# Reading an antibody interface on the DnaA helix-turn-helix domain

How do you grip a mostly helical surface where acidic and basic side chains sit right beside greasy ones? That is the problem at this site on the helix-turn-helix domain of DnaA from Alphaproteobacteria. Every structure and outcome here is a computational prediction, untested by experiment.

Target: MSGYDIRKLALTPAQKILSEVADRHGLTVADLRGRSRGTTIVRARQEAMYRLRAELTLSCPTVAGVINRDHTTVSHGAHAHADRHGLPKTWRTREAR

Starting antibody Fv: VH: QVQLVQSGAEVKKPGASVKVSCKASGYDFTYYQTSWVRQAPGQGLEWMGVITSRGRTEYAQKLQGRVTMTTDTSTSTAYMELRSLRSDDTAVYYCARSLLMIMSVWGQGTTVTVSS VL: DIQMTQSPSSLSASVGDRVTITCRASEDINRYLSWYQQKPGKAPKLLIYAADRLHTGVPSRFSGSGSGTDFTLTISSLQPEDFATYYCQQWPNSYTFGQGTKLEIK

Predicted structure:
Amino acid sequence: MSGYDIRKLALTPAQKILSEVADRHGLTVADLRGRSRGTTIVRARQEAMYRLRAELTLSCPTVAGVINRDHTTVSHGAHAHADRHGLPKTWRTREAR
Amino acid sequence: QVQLVQSGAEVKKPGASVKVSCKASGYDFTYYQTSWVRQAPGQGLEWMGVITSRGRTEYAQKLQGRVTMTTDTSTSTAYMELRSLRSDDTAVYYCARSLLMIMSVWGQGTTVTVSS
Amino acid sequence: DIQMTQSPSSLSASVGDRVTITCRASEDINRYLSWYQQKPGKAPKLLIYAADRLHTGVPSRFSGSGSGTDFTLTISSLQPEDFATYYCQQWPNSYTFGQGTKLEIK
């Protein structure tokens, strides 16, 4: 057990994305999951929604649970982030671009 | 044009240090992370670590204590310094633009040779 | 650390062949795996992420599949430019690469 990788005790990939996005914006994961409506927080949530959708291929309902939102907000938020940053929409969803 | 350009080849003695630079262009440096990967002659790829644009790092366990990664946001440049060099640190060192462990764009590589 | 074992270590194939390369993880990694292509003297290139998602600009003859511990990279009709070494890499922890599979012209 001395070769036990400390990173195996670390966050799941979804939690790691939330932590990375929160850190990038000077926020906490609680801020991302909370009810605040400021532009900075809203954009940080949309960034997380995009990354969870694009990098982990999670469904909108699953992302909704991860970030404490409804799935239509997730779909819109991921698209908005992708459009704002010129990023590909790589997920397999029924939402139009 | 998304691009990572690395500093030139280095020849070092055992016990020295090397610092490799990786200059990013064509993308938002603050949105992405920079990963470092090395490859010894005739060997496979070895992950070394990652740094965010805000300076948060994660290093491979075997390199912990010998490696330091930094960034300079004003020049969109990442740096990797490896100290206390040994002959088995001879490798090509790559930087890569990443999110999570998805390394989407790679630098051209920097050959570091450690010999007495 | 999660060990990644690729099979075969090398293979020879002809242009037009269907080629399958496998990667096995020592423990469940869900779908959190990427495939890279590397030609001699060049940096690796991302082909596939999240087991089956084709990276932008990668030809559609490349595909990936699998989840859990067993993963496959398939080239449906081998082209001259596909002769290279292929690596898988896991994401959940330690971020280890497989040892590589060298694909050579027959």

Numbering runs sequentially along each chain, and binder residues are marked VH or VL. Each step is compared with the current lead, initially the starting Fv.

## The VL framework edge and the VH loops

The first step, VL p.Tyr49Leu, replaces a framework tyrosine that grazes target Ala54, Glu55 and Thr90. Predicted binding is weaker, so the tyrosine stays. Leucine settles against Glu55, but has no hydroxyl to offer this polar patch, which may explain the loss.

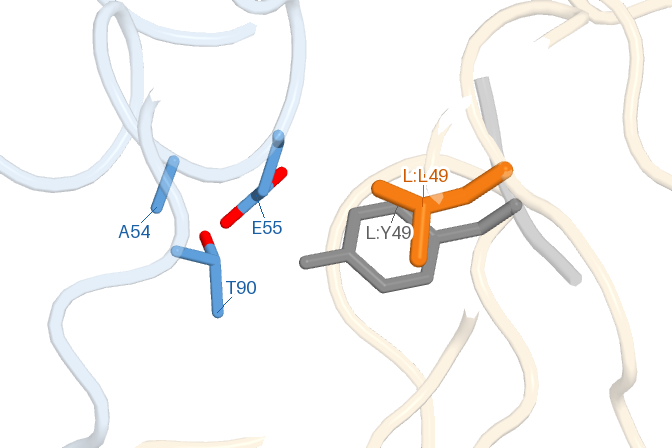
VL p.Tyr49Leu near target Ala54, Glu55 and Thr90, with the old side chain gray, the new one orange and target residues blue. Throughout, dashed lines are the polar contacts of just the one model drawn; only those that persist from model to model count as bonds in the text.

In CDR-H2, VH p.Glu58Tyr changes the salt-bridge partner of target Lys16. Predicted affinity is far lower, and the mutation is dropped. No reliable pose emerges; presumably a neutral ring cannot stand in for the carboxylate.

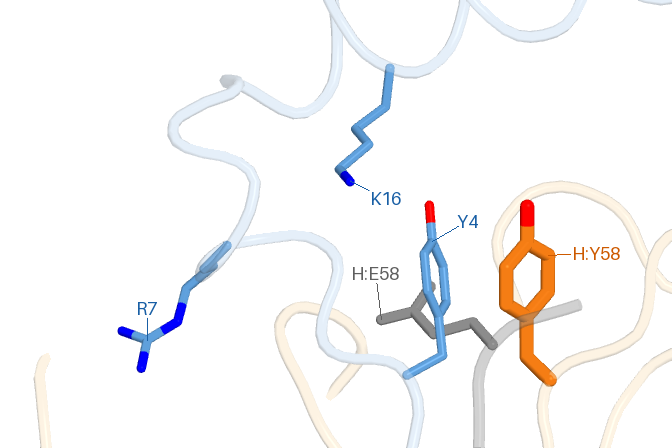
VH p.Glu58Tyr with target Tyr4, Arg7 and Lys16.

Next, VH p.Tyr31Pro comes with VL p.Arg31Ile. The CDR-H1 tyrosine lies against target Arg24, Glu47, His81 and Leu87 and hydrogen-bonds to His81, while the CDR-L1 arginine hydrogen-bonds to target Thr57. The pair ranks far lower and is discarded. The complex cannot be modelled confidently. Neither new side chain can hydrogen-bond, and proline may distort its loop, but the blame cannot be divided.

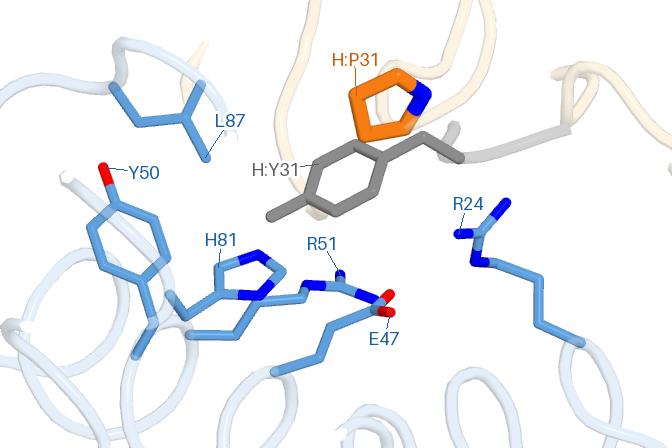
VH p.Tyr31Pro with target Arg24, Glu47, His81 and Leu87.

## Around target Glu55 and Thr57

VL p.Arg53Leu and VL p.Ser94Arg alter a CDR-L2 arginine resting on target Thr57 and a CDR-L3 serine with no lasting contact. Predicted binding is essentially unchanged, and the current lead stands. Leucine covers Thr57 and also meets the target's Arg94, the new VL arginine finds no steady partner, and VH Tyr31 stops packing against target His81. Position 53 may not need a charge, though opposing effects could be cancelling.

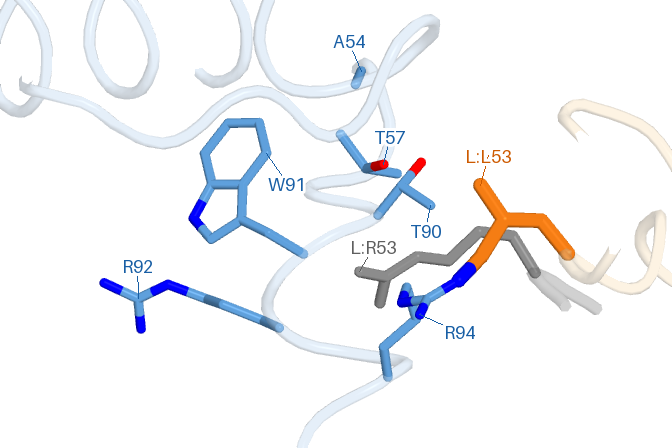
VL p.Arg53Leu with target Thr57, Thr90 and Arg94.

In CDR-H3, VH p.Leu99Asp replaces a leucine nestled against target Arg51 and Glu55. This is predicted to diminish binding sharply, so leucine remains. With no trustworthy pose, the reason is an inference: aspartate removes nonpolar surface and would bring negative charge close to Glu55.

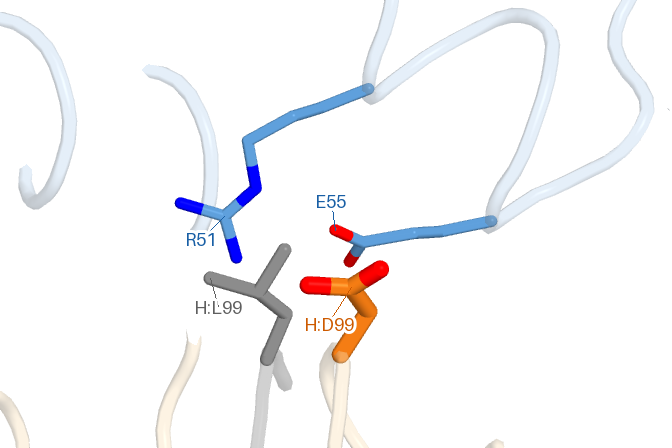
VH p.Leu99Asp with target Arg51 and Glu55.

VL p.Arg31Lys exchanges the arginine that hydrogen-bonds to target Thr57 for another basic residue. Predicted binding is stronger, and this becomes the current lead. Lysine bonds to the same threonine, so the contacts do not explain the gain. Its slimmer tip may simply fit more easily.

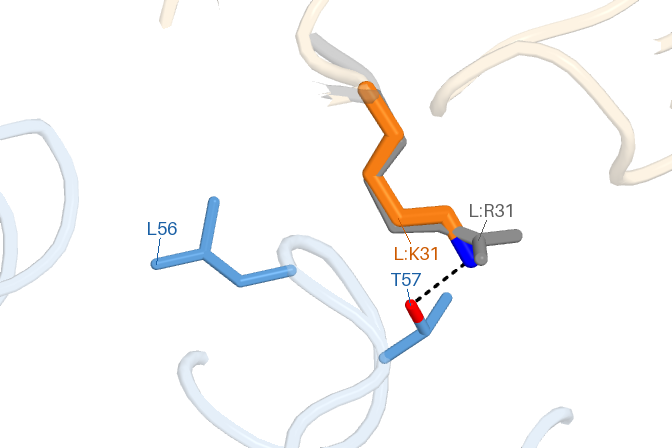
VL p.Arg31Lys with target Leu56 and Thr57.

The following step combines VH p.Ser104Asp and VL p.Arg53Asn. The CDR-H3 serine has no stable contact; the arginine, in the current lead, rests on target Thr57 and hydrogen-bonds to the Thr90 backbone. The combination ranks lower and is set aside. Aspartate remains unengaged, while asparagine loses the backbone bond and only brushes Thr57. That looser contact is a plausible cause, although the added VH charge could contribute.

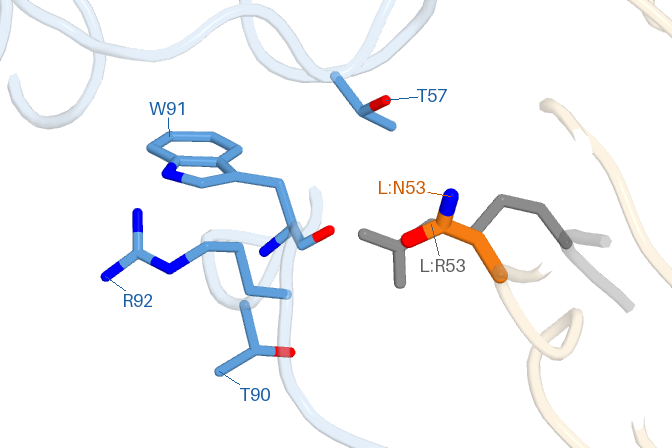
VL p.Arg53Asn with target Thr57, Thr90, Trp91 and Arg92.

## Along CDR-H3

VH p.Leu100Val and VH p.Met101Ile change neighbors: the leucine leans on target Ile17, and the methionine has no consistent partner. Predicted binding is reduced, and neither is kept. Valine still meets Ile17, and isoleucine reaches target Glu55 and Leu56. Meanwhile VH Tyr31 gains packing on target Arg24 but loses both packing and its hydrogen bond at His81. New local contacts may thus carry a cost elsewhere.

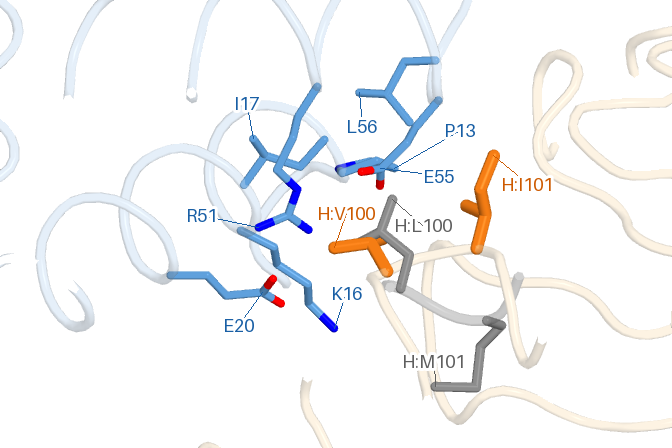
VH p.Leu100Val and p.Met101Ile with target Ile17, Glu55 and Leu56.

Further along, VH p.Ile102Val shortens a residue lying against target Glu55, and VH p.Ser104Ala changes the noncontacting serine. Predicted affinity is much lower, leaving the current lead in place. Neither new residue holds a target contact, although VH Leu100 picks up target Pro13. Lost reach toward Glu55 is the likeliest explanation, but the serine might also support the loop.

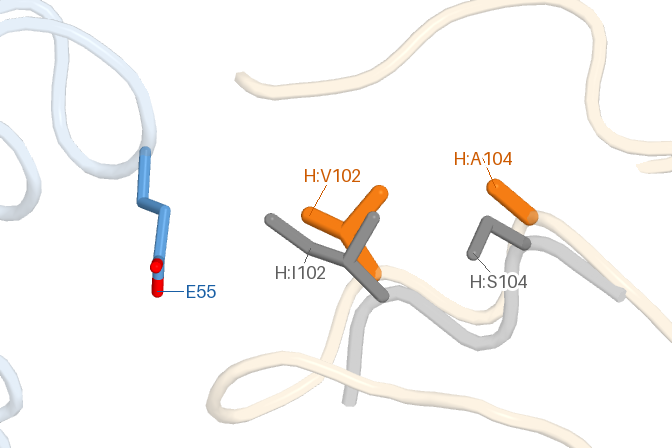
VH p.Ile102Val and p.Ser104Ala with target Glu55.

Now VH p.Leu100Val is tried alone, again at the contact with target Ile17. It ranks lower, so leucine is retained. Valine keeps the contact, but its shorter, beta-branched shape probably fits less snugly. This mutation therefore carries a predicted cost even without its neighbor.

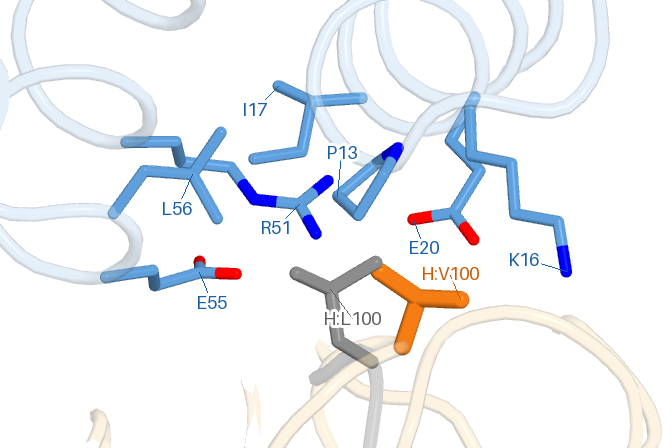
VH p.Leu100Val with target Pro13, Lys16, Ile17 and Glu20.

## CDR-H1 and the VL loops

VH p.Tyr32Asn replaces a CDR-H1 ring that only skims target Leu87. Predicted binding is far weaker, and the tyrosine stays. The variant has no dependable pose. So light a contact hardly explains this; perhaps the ring braces the loop carrying VH Tyr31.

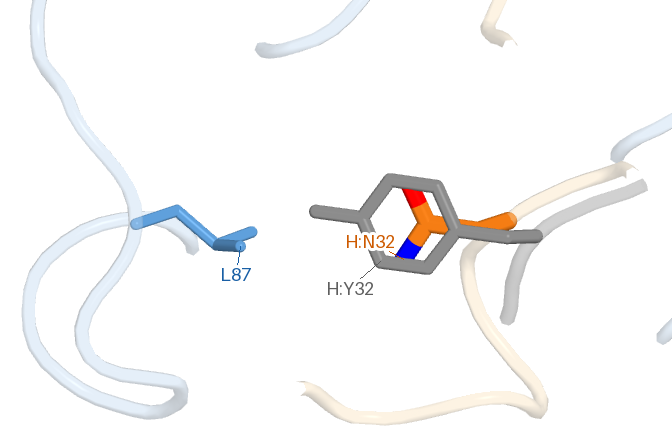
VH p.Tyr32Asn with target Leu87.

VL p.Arg53Gln arrives with VL p.Tyr95Arg. The old arginine touches target Thr57 and the Thr90 backbone, and the CDR-L3 tyrosine hydrogen-bonds to target Lys16. Together they are predicted to boost binding, and both enter the current lead.

Glutamine keeps the Thr57 packing without the Thr90 bond, while VL Arg95 sits near Lys16, normally an unfavorable pairing of like charges. Elsewhere, VH Arg56 gains packing and a salt bridge with target Asp23, and VL Trp91 trades target Leu56 for Pro13. That rearrangement may outweigh the repulsion, but neither mutation can be credited alone.

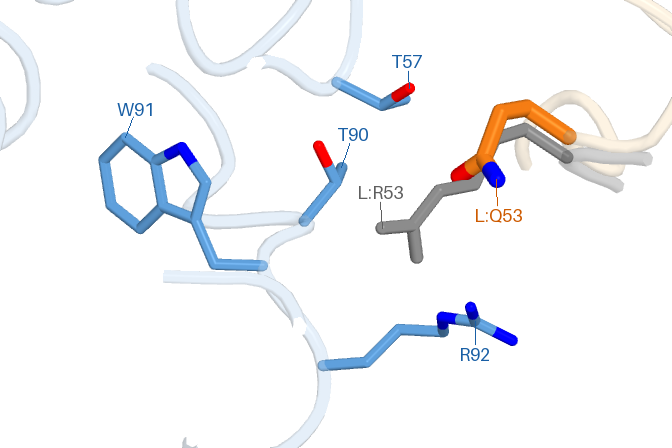
VL p.Arg53Gln with target Thr57, Thr90, Trp91 and Arg92.

VH p.Tyr31His is then paired with VL p.Ala50Val. The tyrosine now lies against target Glu47 and His81, hydrogen-bonding to the latter, and the CDR-L2 alanine grazes target Glu55. This step ranks far lower and is not carried forward. Histidine contacts target His85 instead, valine meets target Leu56, and VH Leu99 loses target Arg51. The smaller ring may fail to span the tyrosine's site, or valine may displace the interface.

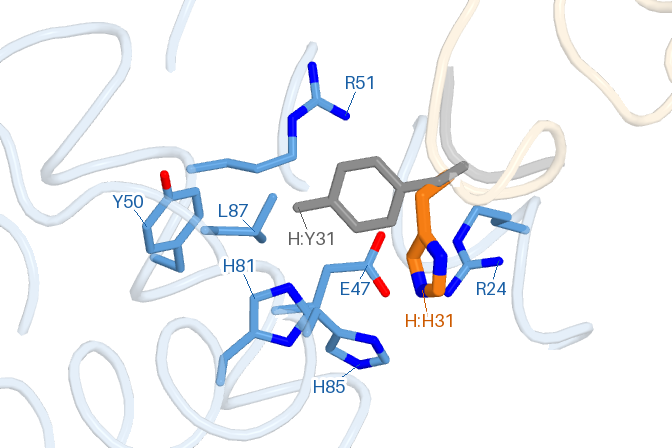
VH p.Tyr31His with target Glu47, His81 and His85.

In CDR-L3, VL p.Pro92Ser changes a proline with no persistent target contact. Predicted binding is greatly reduced, so proline stays. Serine brushes target Leu11 and Pro13, while neighboring VL Trp91 leaves target Lys16 and regains Leu56. Proline's rigidity probably helps position that tryptophan.

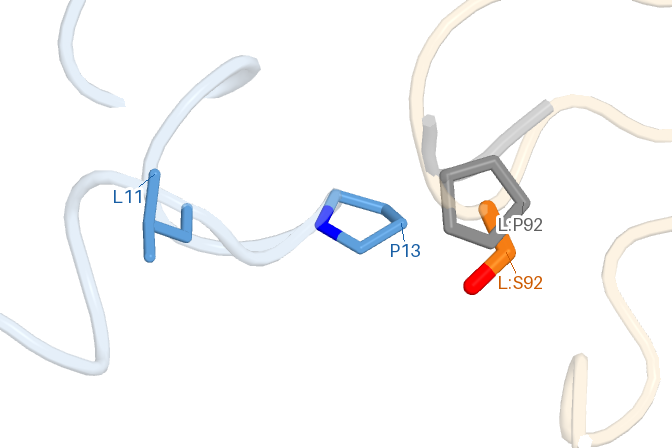
VL p.Pro92Ser with target Leu11 and Pro13.

VH p.Tyr31Phe removes the hydroxyl from the tyrosine contacting target Glu47 and His81, alongside VL p.Asp28Gly at a CDR-L1 position without a steady partner. Predicted affinity is far lower, and both are dropped. Phenylalanine lies against target Arg24 and Glu47 but loses His81; glycine remains out of contact. This suggests the hydroxyl matters, although glycine could also loosen its loop.

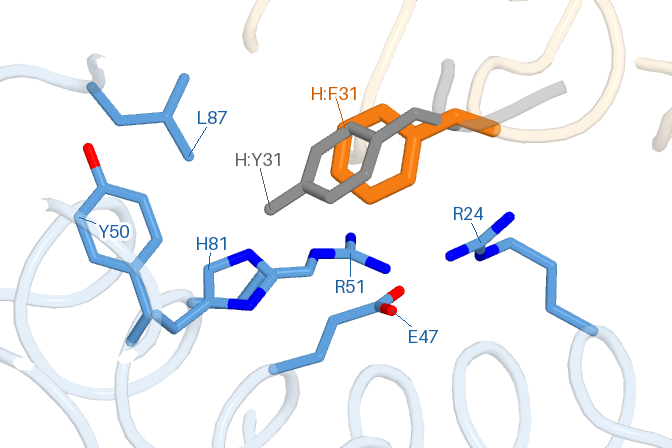
VH p.Tyr31Phe with target Arg24, Glu47 and His81.

VL p.Tyr32Arg replaces the CDR-L1 ring that covers target Pro13 and Leu56. It is predicted to diminish binding severely and is not adopted. No convincing pose results. A flexible, charged side chain is presumably a poor match for these two nonpolar residues.

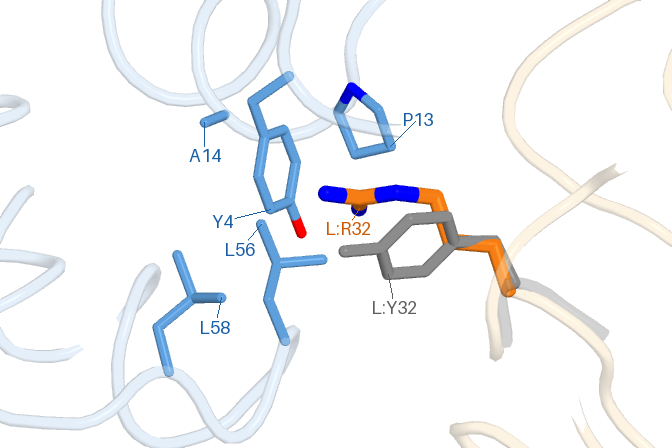
VL p.Tyr32Arg laid onto the earlier design's pose, with target Pro13, Ala14, Leu56 and Leu58.

## The whole interface

The best design overall carries VL p.Arg31Lys, p.Arg53Gln and p.Tyr95Arg, with VH unchanged. Its interface is confidently modelled, and its predicted binding is far stronger than at the start.

Final design: VH: QVQLVQSGAEVKKPGASVKVSCKASGYDFTYYQTSWVRQAPGQGLEWMGVITSRGRTEYAQKLQGRVTMTTDTSTSTAYMELRSLRSDDTAVYYCARSLLMIMSVWGQGTTVTVSS VL: DIQMTQSPSSLSASVGDRVTITCRASEDINKYLSWYQQKPGKAPKLLIYAADQLHTGVPSRFSGSGSGTDFTLTISSLQPEDFATYYCQQWPNSRTFGQGTKLEIK

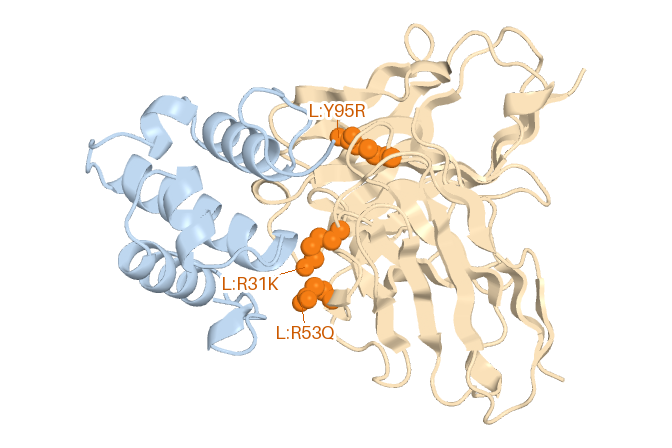
The final complex, with the target pale blue, the binder pale orange and side chains that differ from the start as orange spheres.

The predictions favor a binder with an acid at VH 58 for target Lys16 and a tyrosine at VH 31 for target His81. VH Thr30, Gln33, Arg54 and Arg56 add polar contacts along target Glu20, Asp23 and Arg24, though they are not varied here. In CDR-H3, full-sized aliphatic side chains are preferred: VH Leu99, Leu100 and Ile102 together cover target Lys16, Ile17, Arg51 and Glu55.

On VL, the models favor Tyr32 over target Pro13 and Leu56, Tyr49 bonding to the target Ala54 backbone, and Lys31 bonding to target Thr57. VL 53 does best when it stays against Thr57, with glutamine supported only in combination with VL Arg95.

They argue against shortening the CDR-H3 contact residues, putting charge at VH 99 or VL 32, and treating VH Tyr32 or VL Pro92 as expendable because they scarcely meet the target.